# Mutating a minibinder against a Lactobacillaceae phosphoribosyltransferase

The target is a phosphoribosyltransferase from Lactobacillaceae.

Target sequence: MCLDCQRWQRTKQLLHNQALYRYKTPAMVDFFERYKFHGDYRLRWVFAATYQKLVRQYPRRQWLYVPIPVDKETFANRGFNQVVGLCPELRLTNCLRVIQTKGRIKQSHKNRIERLQTPQPFALNATVDLHNKQIVLLDDIYTTGQTLYHAQAVLVAAGARVVRAVTLAR

Starting binder: MLSRQEILYRRLEAILDFLEYLVKQGQEESPEFYAIILNYRDALKEYNKFPPSVRRFPDPSEDRKELIAIIKRRLR

This is the structural model for those sequences.
């Protein structure tokens, strides 16, 4: 069994996620539709205090707070990163970026082999060293966990010692 | 950088706007509505620590008497 296969299996099994609310309720679905889909940035204040209180259970002196990034197209359309918006008073480590594959992959069907592999959507910013760091990944919704597992894989490959996750909803 | 008073004002406004929306959707009896009311109560207690003589923002509840009555009923 290859080392990458073992790392993916182990990483998925070890991700610990804390969430504040159940996502599949009418109120939370409506919140996210207005906040994320309609881009109502003011709605961040509804939950920012409670979300940040949960994140602070991981003391900032011992943990880096790493938000899940949005791609450039989403940011241009929405006007903000919805995870960053929930954390107005936290000191964040914005070390992840979305890999820009639009146009290149869409232009070529040569990447059919990549469809059979687990596509990694994230990369680190070039100057970041995470060796032996403890990390809390911040996201808004945990659904299947694929986003958080992909982000965890990048951080662990960069030497992160411990990765946890905090989401607003699950 | 927003001041503490401005943060609390914006939080109260956003909570009240969203609670009013939930009432219009018939969700005022839901557990989520109650949880958000607790956020409102906490923010209001902090905001009321600013005496009226130093407040720079209007009363966020002034034009929401029906909503405030619903909130008070759920807190009883």
């Amino acid at each position: 069994m290859c080392l990458d296969c073992q790392r993916w299996q182990r990483t998925k099994q070890l991700l610990h996620n804390q969430a504040l609310y159940r996502y599949k309720t009418p109120a939370m679905v409506d919140f996210f539709e207005r906040y994320k889909f309609h881009g109502d940035y003011r709605l961040r204040w509804v939950f920012a205090a409670t979300y940040q209180k949960l994140v602070r259970q991981y003391p900032r002196r011992q943990w880096l707070y790493v938000p899940i990034p949005v791609d450039k197209e989403t940011f241009a359309n929405r006007g903000f990163n919805q995870v960053v918006g929930l954390c107005p008073e936290l000191r964040l480590t914005n070390c992840l970026r979305v890999i820009q594959t639009k146009g290149r992959i869409k232009q070529s069907h040569k990447n059919r082999i990549e469809r059979l592999q687990t596509p990694q959507p994230f990369a680190l910013n070039a100057t970041v060293d995470l060796h032996n760091k403890q990390i809390v990944l911040l996201d808004d919704i945990y659904t299947t966990g694929q986003t958080l597992y992909h982000a965890q894989a990048v951080l662990v490959a960069a030497g992160a010692r411990v990765v946890r996750a905090v989401t607003l909803a699950r | 950088m927003l001041s503490r008073q401005e943060i609390l004002y914006r939080r109260l406004e956003a909570i009240l706007d969203f609670l009013e929306y939930l009432v219009k959707q018939g969700q005022e009896e839901s557990p989520e509505f109650y949880a958000i009311i607790l956020n409102y109560r906490d923010a209001l207690k902090e905001y009321n620590k600013f005496p009226p003589s130093v407040r720079r923002f209007p009363d966020p509840s002034e034009d929401r008497k029906e909503l405030i009555a619903i909130i008070k009923r759920r807190l009883r």

All structures and outcomes are computed rather than measured, with each effect drawn from comparing the scores of predicted interfaces.

## N39I

What does isoleucine do at binder position 39, in helix 2?

Result: Predicted affinity is lower. Asparagine only grazes target Y21, V46, F47 and T50. Isoleucine settles against F47, but binder L2 and A14 lose target W45, which may outweigh that gain.

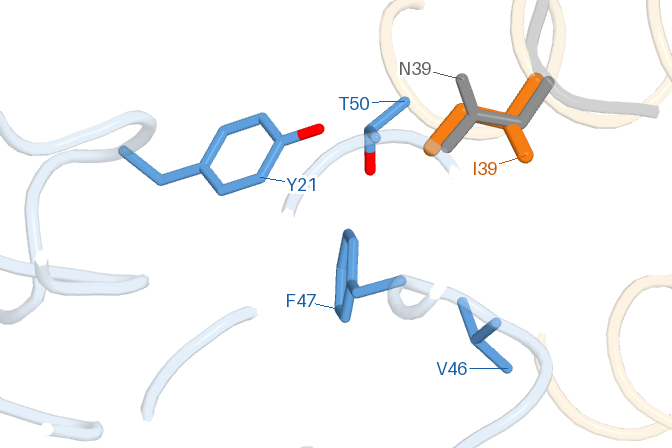
N39I with target Y21, V46, F47 and T50, showing the old side chain in gray, the new in orange and target residues in blue. Dashes in these pictures mark polar contacts in a single prediction; the description keeps to bonds found in a majority of the models.

## I15R

How does arginine fare at binder position 15, in helix 1?

Result: The variant is far less likely to bind, by the model. Isoleucine brushes target V46, whereas the mutant cannot be placed reliably. A long, charged side chain probably suits this nonpolar spot poorly.

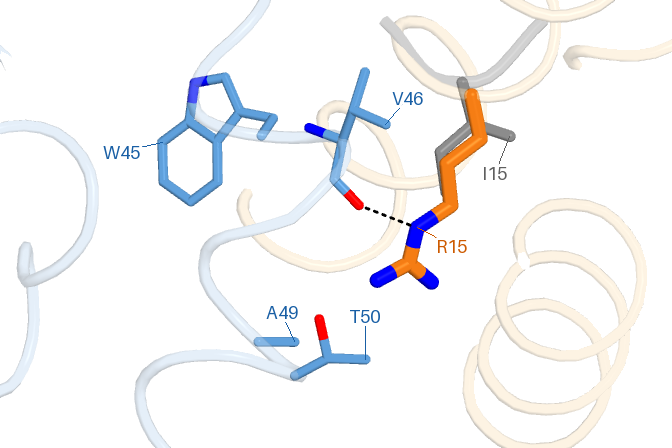
I15R with target W45, V46, A49 and T50.

## L2V

What if the binder's loop residue L2 shortens to valine?

Result: It is inferior by the score. Leucine rests on target W45, which valine seems too short to hold. Binder I36 gains target V46, while binder R11 loses target A49.

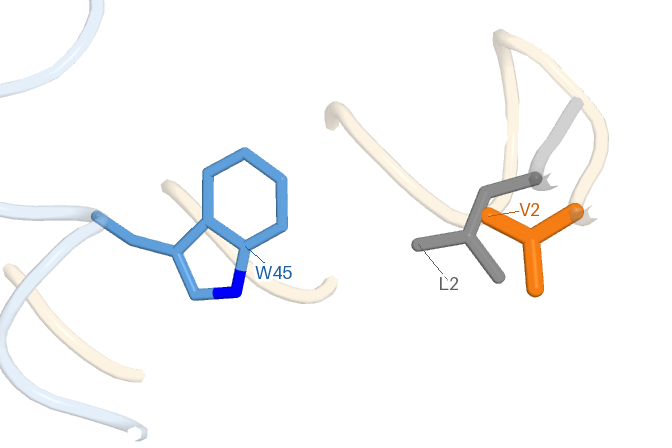
L2V with target W45.

## A35R/N39L/R56K

What comes of pairing two helix 2 mutations with a loop change from arginine to lysine?

Result: Predicted affinity is higher, and this becomes the running best. Glancing contacts turn into packing, binder R35 against target Y21 and binder L39 against target F47. Position 56 has no lasting contact either way. Binder R11 gains a hydrogen bond to target T50, I15 packing with target V46, and D17 a salt bridge to target R34. Fuller coverage of the aromatic rings may help, but no single mutation can be credited.

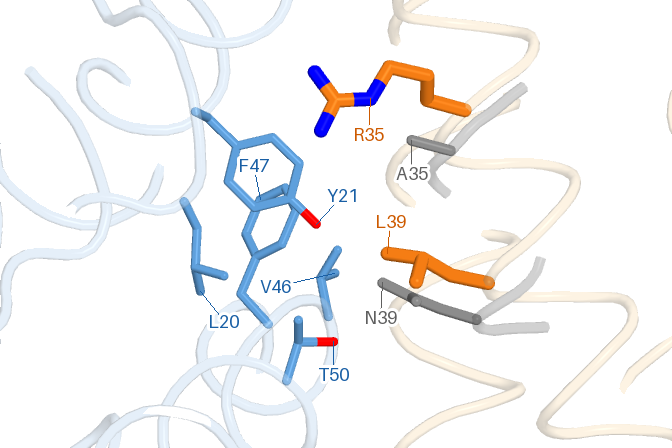
N39L and A35R with target L20, Y21, V46, F47 and T50.

## L22H

What happens when histidine replaces binder L22 in helix 1?

Result: Predicted affinity is far lower. Leucine lies against target A27, and the mutant has no dependable bound arrangement. A polar ring is plausibly a poor partner for alanine's methyl group.

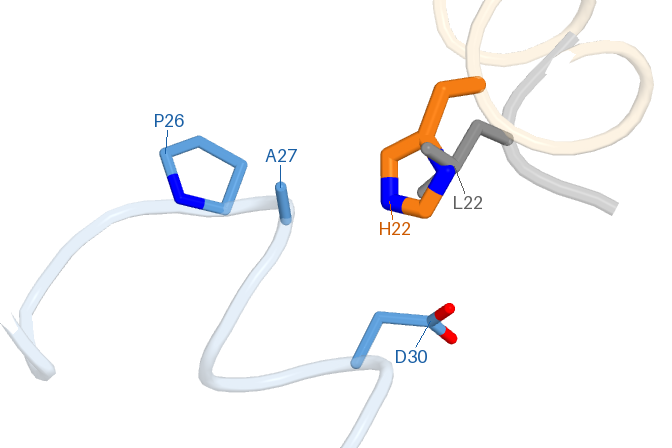
L22H with target P26, A27 and D30.

## K65P

What does proline do in place of binder K65, in helix 3?

Result: The design is superior by the score, so P65 stays. Neither residue holds a target contact, so any effect is presumably indirect. Binder L39 gains target T50, and binder R11 loses its hydrogen bond there. Binder D17 gives up both its bridge to target R34 and its closeness to the like-charged target D40.

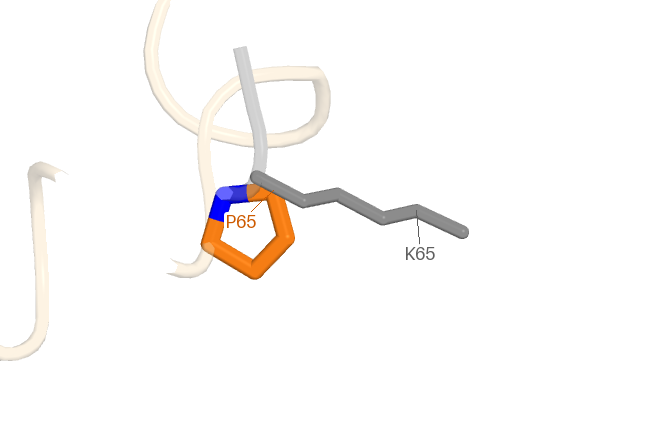
K65P, with no target residue near enough to draw.

## R11H/Y21E/Q25N

How does helix 1 respond to these three mutations?

Result: By the model, binding is far less likely. Beforehand, binder R11 lies on target W45 and A49, binder Y21 on target D30 and R34, and binder Q25 skims D30. No trustworthy placement remains. Glutamate might repel D30, though the effects cannot be separated.

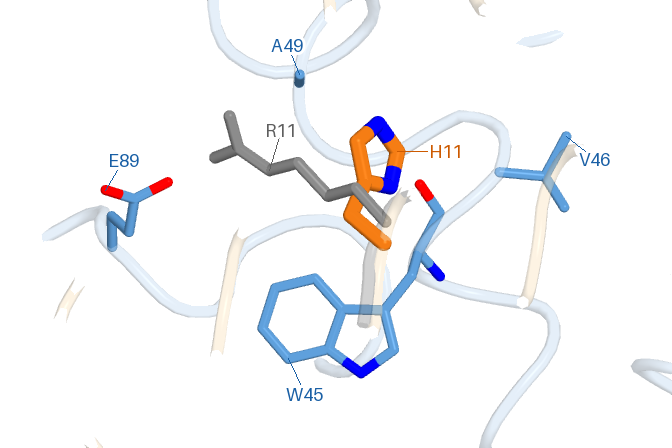
R11H, overlaid on the earlier design's pose, with target W45, V46, A49 and E89.

## Y40W

What if binder Y40, in helix 2, grows to tryptophan?

Result: This is far inferior by the score. Neither ring keeps contact with the target, so the contacts do not explain the drop.

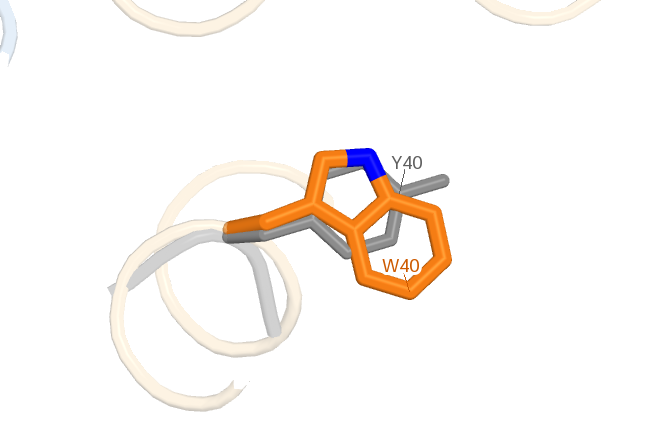
Y40W, with no target residue within drawing range.

## L2I/Y21L/L39R

What follows from mutating the opening loop, helix 1 and helix 2 together?

Result: Predicted affinity is much lower. In the running best, binder L2 meets target W45, binder Y21 meets target D30 and R34, and binder L39 meets target F47 and T50. The mutant's position is uncertain. Charge beside F47 is one possible cause.

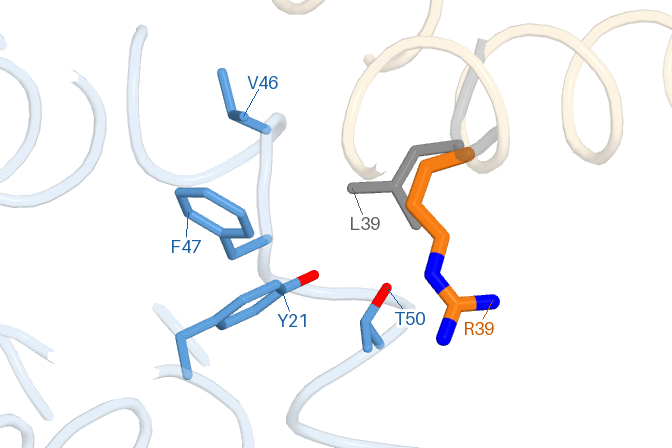
L39R with target Y21, V46, F47 and T50.

## A14R

How does arginine compare with the binder's A14 in helix 1?

Result: The model makes binding far less likely. Alanine nestles against target W45, and the mutant finds no convincing fit, suggesting little room for a larger side chain.

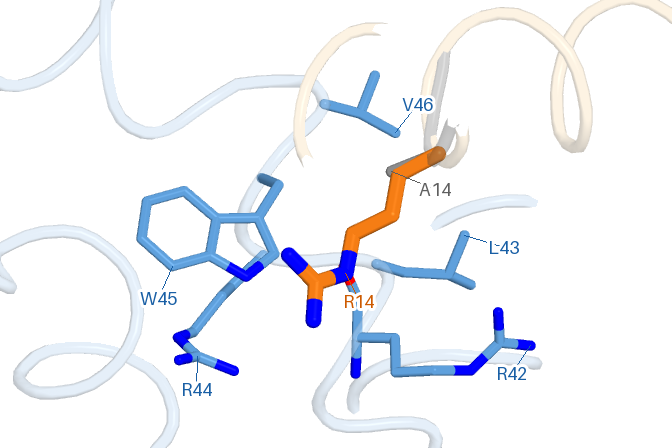
A14R, overlaid on the earlier design's pose, with target R42, L43, R44, W45 and V46.

## D17L

What if binder D17, in helix 1, trades its charge for leucine?

Result: Predicted affinity is about the same, and D17 stays. Packing against target R42 replaces the salt bridge to it, perhaps compensating. Binder F18 loses target L43, and binder L39 loses target T50.

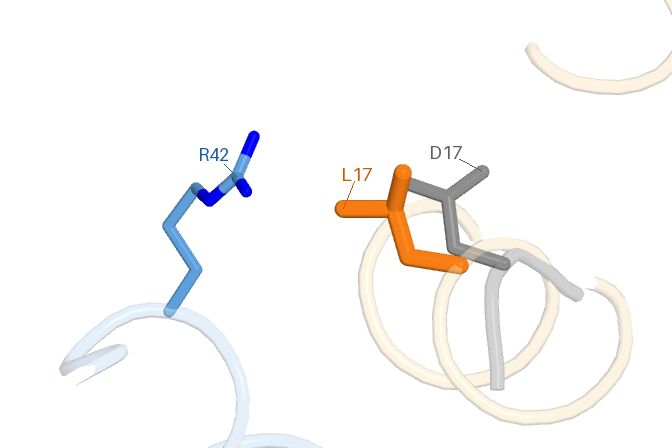
D17L with target R42.

## R10Q/F18M/L22G

What do three smaller side chains do in helix 1?

Result: By the score, the variant is far inferior. Binder Q10 only skims target R42 and W45, where arginine lay against W45. M18 keeps target F31 and V46 but exchanges L43 for A27 and F47, and G22 lets go of target A27. Binder E32 gains a salt bridge to target R22, while binder A14, D17 and Y21 lose their interactions with target W45, R42 and R34, respectively. Together, the mutations appear to loosen helix 1's hold.

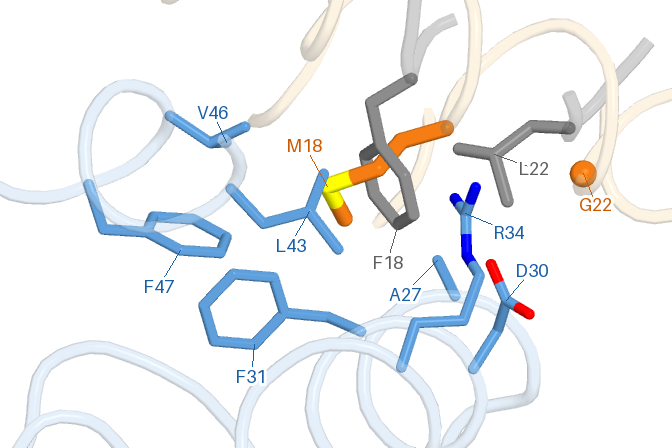
F18M and L22G with target A27, D30, F31, R34, L43, V46 and F47.

## Y21E/L22Q/E32R

What happens with two more polar residues in helix 1 and a charge reversal in helix 2?

Result: Predicted affinity is far lower. Before the change, binder Y21 covers target D30 and R34, L22 touches target A27, and E32 touches target T25 and A27. The mutant cannot be positioned with confidence. Lost nonpolar packing may contribute, but no mutation is isolated.

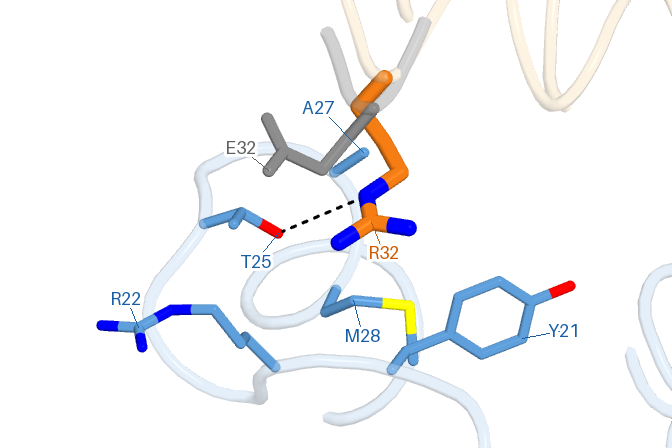
E32R with target Y21, R22, T25, A27 and M28.

## A14V

How does valine fare at binder position 14?

Result: It is far less likely to bind, by the model. Valine keeps alanine's contact with target W45 and adds R42 and L43, but binder R10 loses W45. As with arginine, extra bulk may disturb how the helix sits.

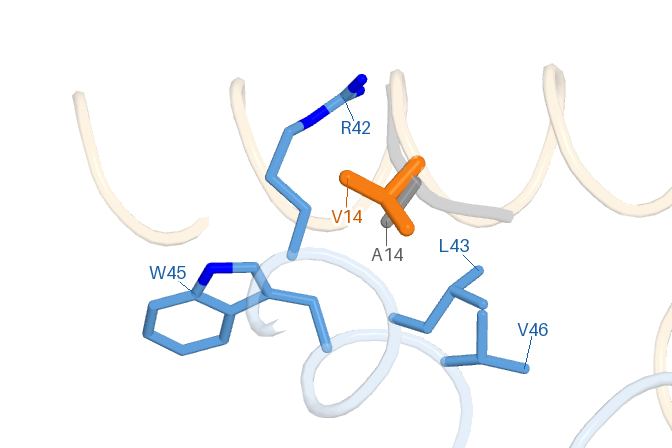
A14V with target R42, L43, W45 and V46.

## R11E

What does reversing the charge of binder R11, in helix 1, do?

Result: Predicted affinity is higher, and E11 joins the running best. Glutamate keeps target W45, loses A49 and sits near the like-charged target E89, against which binder I7 now packs. That packing may help, but the contacts do not fully explain the gain.

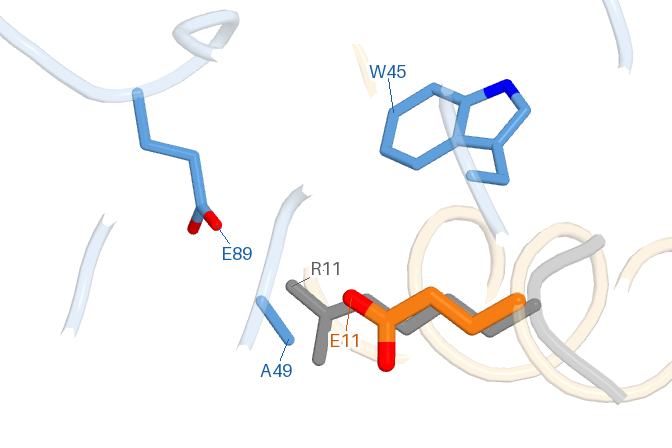
R11E with target W45, A49 and E89.

## E32W

What if tryptophan replaces binder E32 in helix 2?

Result: The design is far inferior by the score. Glutamate lies on target T25 and A27, while tryptophan spreads over target Y21, A27, M28 and F47. Binder Q27 loses target P26, and binder R35 loses its hydrogen bond to the backbone of target L20. The large ring may displace its neighbors.

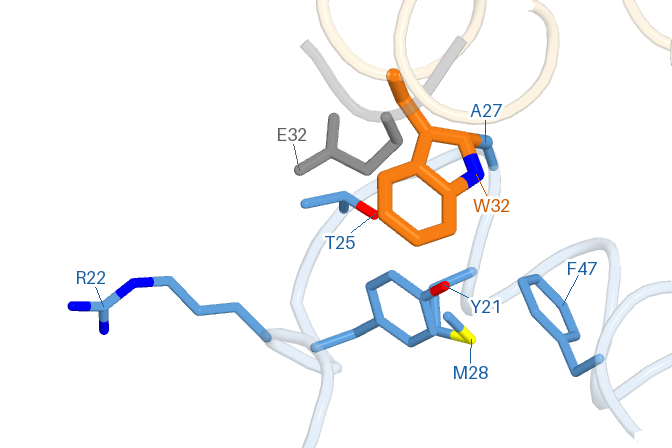
E32W with target Y21, R22, T25, A27, M28 and F47.

## R11E/A35R/N39L/R56K/K65P

The overall best carries these five mutations. It is far superior to the start by the score, and its interface is predicted with confidence.

Final binder: MLSRQEILYRELEAILDFLEYLVKQGQEESPEFYRIILLYRDALKEYNKFPPSVRKFPDPSEDRPELIAIIKRRLR

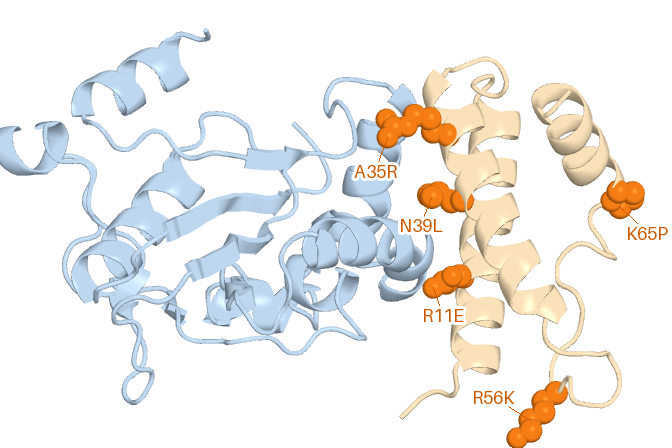
The final complex, with the target pale blue, the binder pale orange and the side chains that differ from the start as orange spheres.

## What does this target want from a binder?

The predictions favor surrounding target W45 with binder L2, I7, R10, E11 and a small A14. They also favor nonpolar side chains at binder I15, F18, I36 and L39, covering target F31, L43, V46, F47 and T50. Shape may matter at 39, where isoleucine alone scores lower and leucine appears in a favorable combination.

Around this core, binder Y21 lays its ring against target D30 and R34, binder L22 and E32 meet target A27, and binder R35 lies along target Y21. Binder Q27 and R35 supply hydrogen bonds. Binder R4 and D17 form salt bridges to target E89 and R42, respectively, although leucine serves about equally well at 17.

On the binder, the predictions disfavor added bulk at 14, valine at 2, arginine at 15, histidine at 22 and tryptophan at 32 or 40, even where the larger side chain reaches more of the target.